# Mutations in a minibinder against a Peptidase A2 domain-containing protein

The target was a Peptidase A2 domain-containing protein from Eumeta variegata.

Target sequence: MAQKEEETEYVFHIDDDVEIDCTIGGVETKMLIDSGCKQNLITKATWETLKKNKVILNNQHPNPNVTFMAYGSTIPLMIKGSFEARIQVGSRYEYSTFYVVCDGTRNLLGKTTAISLGVLKIGLNAEVNQVIFSVKEYSPSTQFF

Starting binder sequence: SLTFEEIFKILEFIANNPKYIKEEYREKVIKKLEILKEAGYENIDADKLLEVLQIAYKGVIDKKFKELLNKIMQSMFKN

In silico complex, binder last:
């Protein structure tokens, strides 16, 4: 008798259409899981909402030394600033950095934070999101990889 | 706290004094300030003003002005 064993592949995760509910510094927020971006990005509108609801921050930086480029673009995203705060999803939490983007339309939960919170799993054949933020015109003092 | 007009005038002062700012960045600041001035001080877009502050910050040589620009950007981020 031969029993077919089901091979286990790493299932890379969720596509860019998945939003999750989280709290950032105690404030309820929705973020899109984005495995193609290493860093957390917050829209200007969300940042204003966070401030209005008295978000708890661990730190903030008005001129972070980082450059973000959308995949296929040669024009850098304009970053208003960054902050450090606690992000929680369910019972899991982490202290992470969030970059406020002036022209963004969606909050993006970056790959590193998403994996740490258990909402993203990268499989062996994971396809990289074609929207990749990269540092092409960065300040010499800081690199984010 | 400084108004957008006051911030504009600080940037204008820096850009008109080549000894405080590297020429490449000075030229960019001047061009962008002219565009903002055409809209009128009461119509200055905060994000566009922040863009000019960031360009100026990269080019400013003088330590006191660099600290001032950073403080201005911090205030704008908090507001």

All structures and binding outcomes were computational predictions, and none was measured.

## N70Y

Binder Asn70, in helix 4, had no assignable contacts because the starting design could not be placed reliably on the target. The predicted consequence of N70Y was strengthened binding, and this design became the incumbent, or best so far. Tyr70 lay against target loop residue Pro62, plausibly exploiting the affinity of aromatic rings for proline.

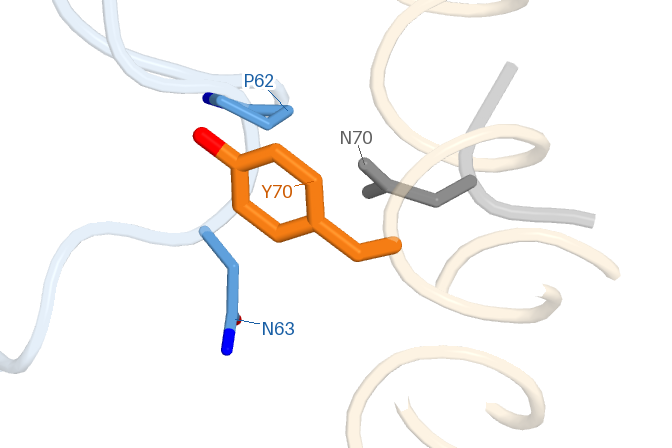
N70Y near target Pro62 and Asn63, with the old side chain gray, the new one orange and target residues blue. Throughout, dashed lines are the polar contacts of just the one model drawn; the description keeps to bonds found in a majority of the models.

## F77G

Binder Phe77, in helix 4, nestled among target Trp47, Gln60, Lys80, Gly81, Ser82 and Val100, and its backbone hydrogen-bonded to Trp47 and Lys51. Introduced into the incumbent, F77G produced a large loss in predicted binding. No dependable pose remained, probably because glycine left this pocket empty and made the helix more flexible.

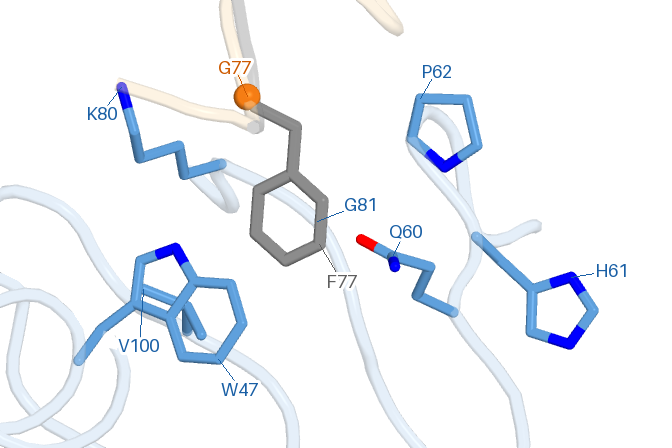
F77G, overlaid on the earlier pose, near target Trp47, Gln60, Lys80 and Val100.

## F77L

Leucine was next substituted for the same pocket-filling binder Phe77. Against the incumbent, F77L was predicted to bind far more weakly. Its placement was also uncertain, suggesting that hydrophobicity alone was insufficient and that the pocket needed a large, flat ring.

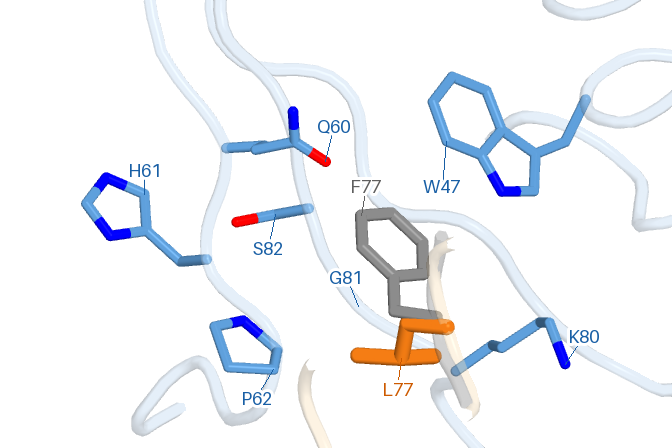
F77L, overlaid on the earlier pose, near target Trp47, Gln60, Lys80 and Ser82.

## Y70F

Y70F removed the hydroxyl from binder Tyr70, which rested on target Pro62. The variant probably bound much worse, according to the prediction, and had no reliable pose. With neither asparagine nor phenylalanine sufficing, ring and hydroxyl both appeared to matter, although no hydrogen bond explained the hydroxyl's role.

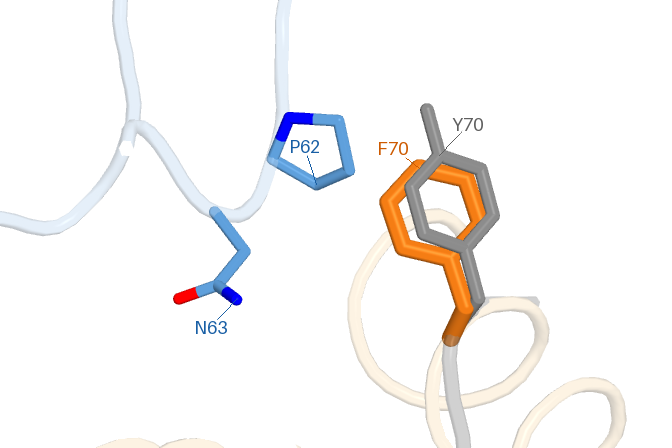
Y70F, overlaid on the earlier pose, near target Pro62 and Asn63.

## K58R

Binder Lys58, in helix 3, formed a salt bridge with target Glu6. Applied to this binder, K58R was predicted to be neutral and was not retained. Arg58 made the same bridge, so either positive side chain seemed adequate.

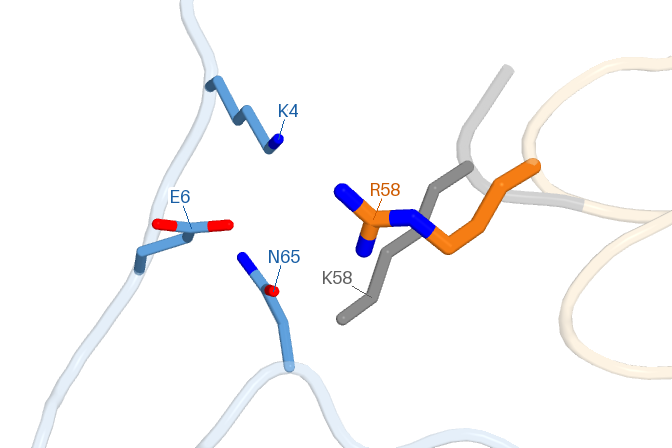
K58R near target Lys4, Glu6 and Asn65.

## D47N

Binder Asp47, in helix 3, formed a salt bridge with target Lys44 and touched Cys102. Upon D47N, the complex was predicted to form far less readily. The binder could no longer be positioned with confidence. Asparagine is similar in size but uncharged, which implicated the lost charge pairing.

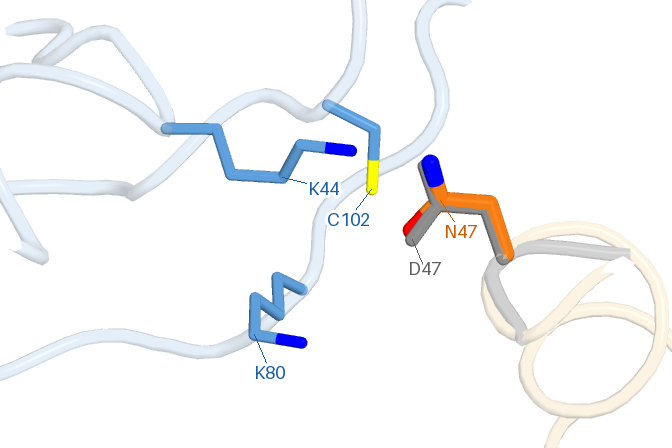
D47N, overlaid on the earlier pose, near target Lys44, Lys80 and Cys102.

## Q74F

Binder Gln74, in helix 4, contacted target Pro62. The computed consequence of Q74F was preserved binding, and the incumbent stood. Phe74 reached both Gln60 and Pro62 of the target, while the backbone of binder Asn79 gained a hydrogen bond to target Lys51. These additions brought no evident benefit.

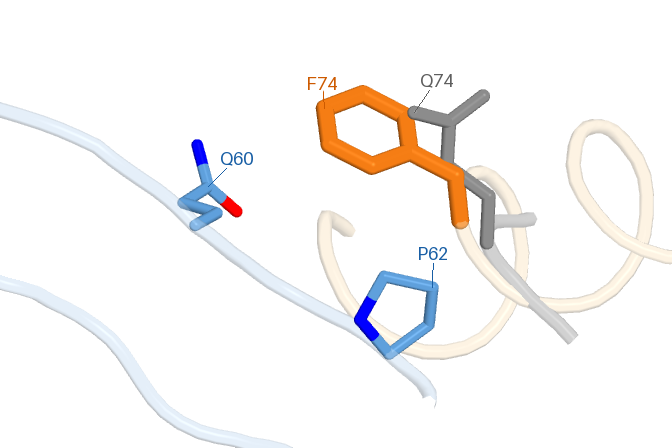
Q74F near target Gln60 and Pro62.

## K22R/D47Q/L50G

Binder loop residue Lys22 had no persistent target contact. In helix 3, Asp47 paired with target Lys44 and touched Cys102, and Leu50 lay against target Met78 and Lys80. Introduced into the incumbent, K22R/D47Q/L50G produced a large predicted loss in binding, leaving no credible pose. Neutralizing position 47, as in D47N, or removing the leucine side chain could have been responsible, but the effects were not separable.

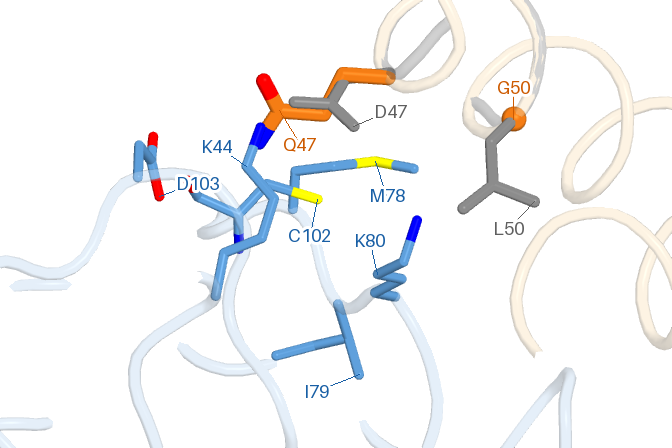
D47Q/L50G, overlaid on the earlier pose, near target Lys44, Met78, Lys80 and Cys102.

## Q54F

Binder Gln54, in helix 3, hydrogen-bonded to the backbone of target Ile79. Relative to the incumbent, modelled binding of Q54F was far weaker. No trustworthy pose emerged. Phenylalanine cannot supply that hydrogen bond, and its bulk may have crowded the target backbone.

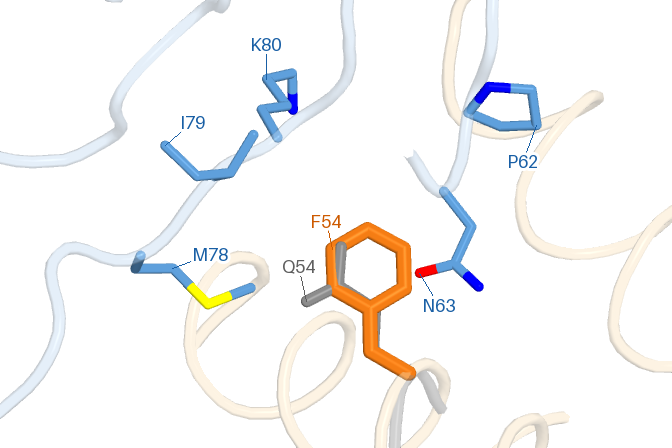
Q54F, overlaid on the earlier pose, near target Pro62, Met78 and Ile79.

## Q74M

Binder Gln74, still resting on target Pro62, was replaced by methionine. The Q74M variant was predicted to bind better and became the incumbent. Met74 touched target Gln60 and Pro62, as Phe74 had, so the contacts alone did not explain the gain. A flexible nonpolar chain may have fitted better than an amide or a rigid ring.

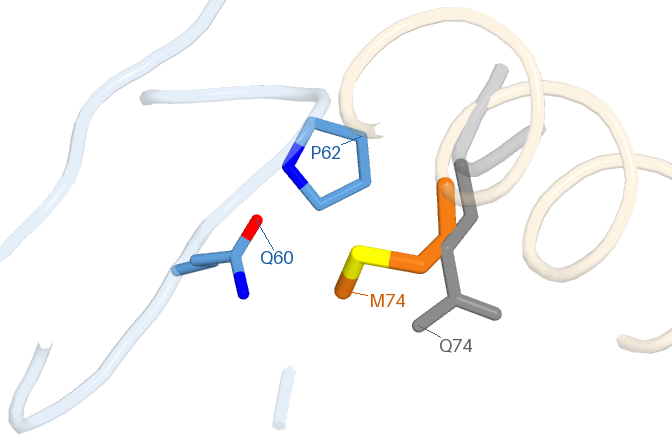
Q74M near target Gln60 and Pro62.

## K78Q

Binder Lys78, in helix 4, leaned on target Gln60. Applied to this binder, K78Q was predicted to be beneficial and was carried forward. Gln78 only grazed target Lys51 and Gln60. Removing a positive charge near Lys51 was therefore a likelier explanation than improved packing.

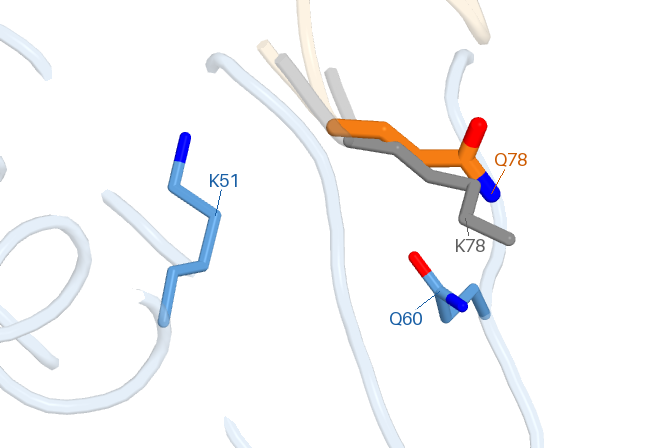
K78Q near target Lys51 and Gln60.

## I35V/E51Y/I61K

Binder Ile35, in helix 2, and Ile61, in a loop, made no lasting target contacts, whereas Glu51, in helix 3, touched target Met78. Upon I35V/E51Y/I61K, the complex was predicted to form more readily, and all three mutations were kept.

Tyr51 contacted target Met78, Phe144 and Phe145, while Lys61 stayed clear of the target. Binder Val35, Lys32 and Leu36 gathered around Phe144, with Lys32 also hydrogen-bonding to its backbone, and binder Leu50 lost contact with Met78. Burial of the target's aromatic C-terminus plausibly helped, but no single mutation could be credited.

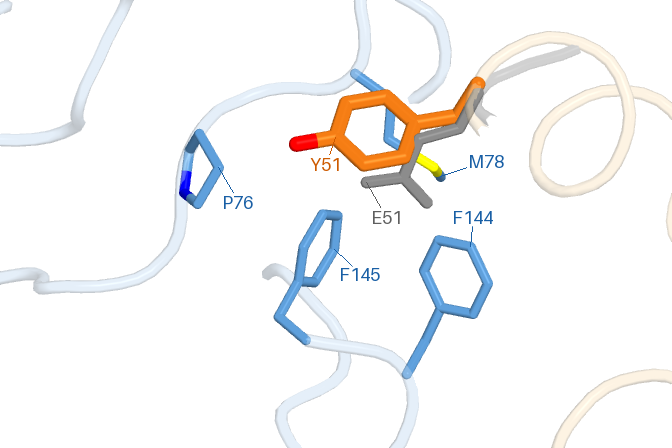
E51Y, with the old binder overlaid on the new pose, near target Met78, Phe144 and Phe145.

## K32Q

Binder Lys32, in helix 2, lay along target Phe144 and hydrogen-bonded to its backbone. The predicted consequence of K32Q was weakened binding. Gln32 made no persistent contact, binder Val35 and Leu36 lost Phe144, and binder Lys48 lost target Met78. A new hydrogen bond from binder Gln78 to target Gln60 did not compensate. The longer, charged lysine may have held the target's tail in place.

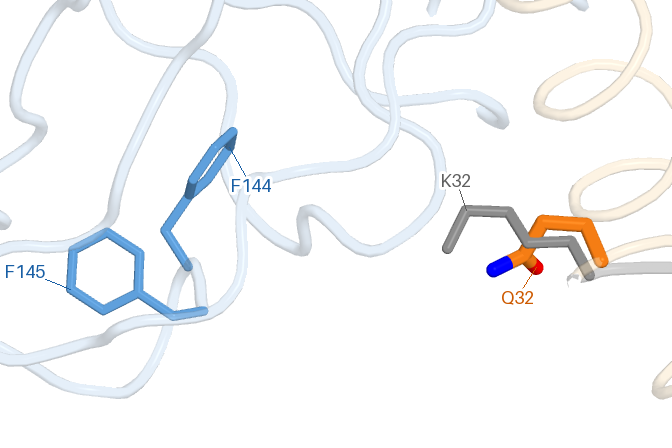
K32Q near target Phe144 and Phe145.

## Y57R

Binder Tyr57, in helix 3, rested against target Asn63. Introduced into the incumbent, Y57R produced a loss in computed binding. Arg57 merely brushed Asn63, suggesting that the ring covered this loop better. Contacts also shifted elsewhere: binder Tyr51 and Gln78 gained hydrogen bonds, but the one from binder Met76 to target Lys80 disappeared.

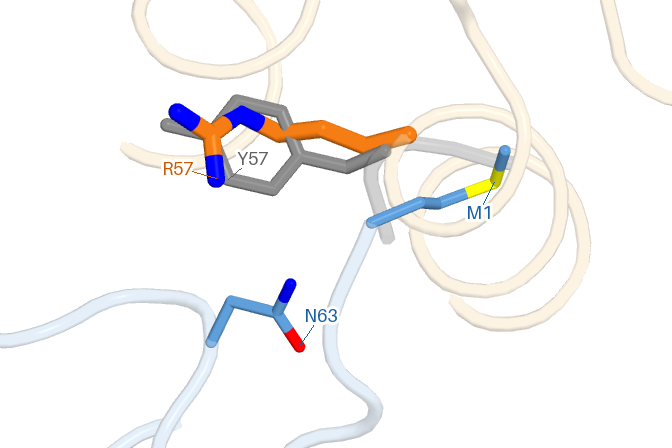
Y57R near target Met1 and Asn63.

## L36A/M74G/N79W

Binder Leu36, in helix 2, contacted target Phe144, Met74 covered target Gln60 and Pro62, and terminal Asn79 skimmed target Glu48 and Lys51. Compared with the incumbent, L36A/M74G/N79W was far weaker in predicted binding. Ala36 and binder Val35 lost Phe144, and Gly74 scarcely reached Pro62. Trp79 met target Lys51, and binder Asp47 gained a salt bridge to target Lys80. Lost nonpolar packing probably outweighed these gains, though individual effects were unresolved.

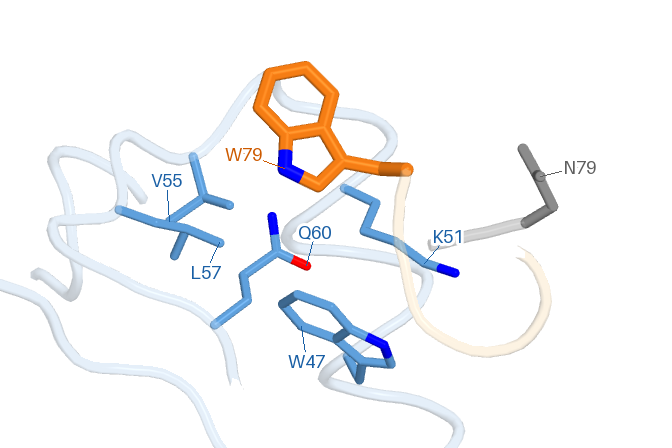
N79W, with the old binder overlaid on the new pose, near target Trp47, Lys51 and Gln60.

## K48D

Binder Lys48, in helix 3, lay across target Met78 and Phe144. The K48D variant probably bound much worse, by the computed estimate. Asp48 only grazed Met78, and binder Lys32 and Val35 lost Phe144. A short, acidic side chain apparently could not replace lysine's hydrocarbon stem against this nonpolar patch.

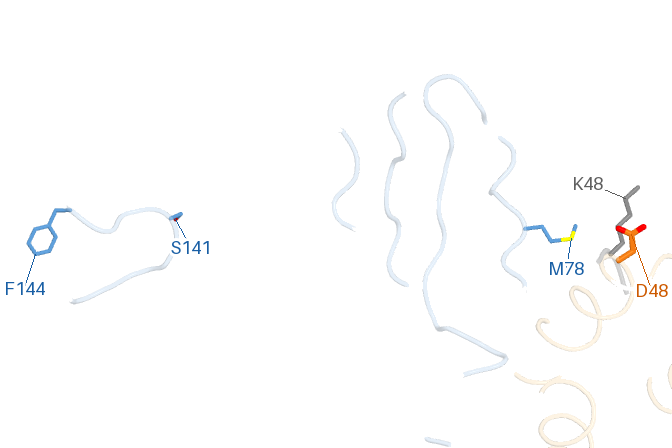
K48D near target Met78, Ser141 and Phe144.

## Final design and target preferences

The best design carried I35V/E51Y/I61K/N70Y/Q74M/K78Q. It had a confidently modelled interface and far better predicted binding than the start.

Final binder sequence: SLTFEEIFKILEFIANNPKYIKEEYREKVIKKLEVLKEAGYENIDADKLLYVLQIAYKGVKDKKFKELLYKIMMSMFQN

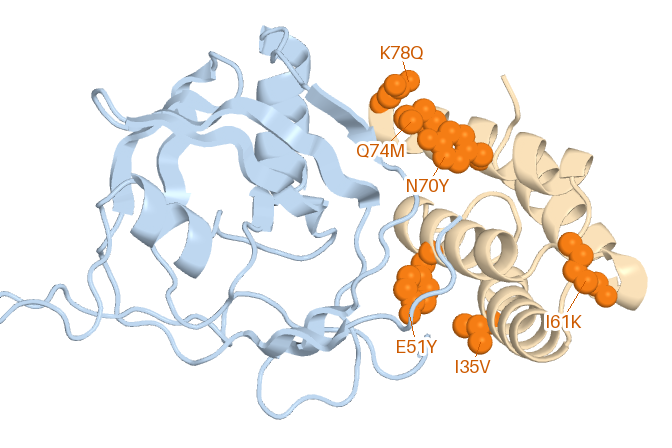
The final complex, with the target pale blue, the binder pale orange and side chains differing from the start as orange spheres.

In binder helix 4, the predictions favored Phe77 in the pocket by target Trp47, Tyr70 and Met74 against target Pro62, and glutamine over lysine at position 78. In helix 3, they favored acidic Asp47 opposite target Lys44, hydrogen-bonding Gln54 at the target backbone, and Tyr57 against target Asn63. Lysine or arginine served equally at position 58, opposite target Glu6. Around target Met78 and the Phe144–Phe145 tail, they favored long lysines at binder positions 32 and 48, within a cluster including Val35, Leu36 and Tyr51, which were never tested singly.

The predictions argued against shrinking Phe77, removing the Tyr70 hydroxyl, neutralizing Asp47, placing a bulky ring at position 54 or arginine at 57, and shortening the binder side chains that enclosed target Phe144.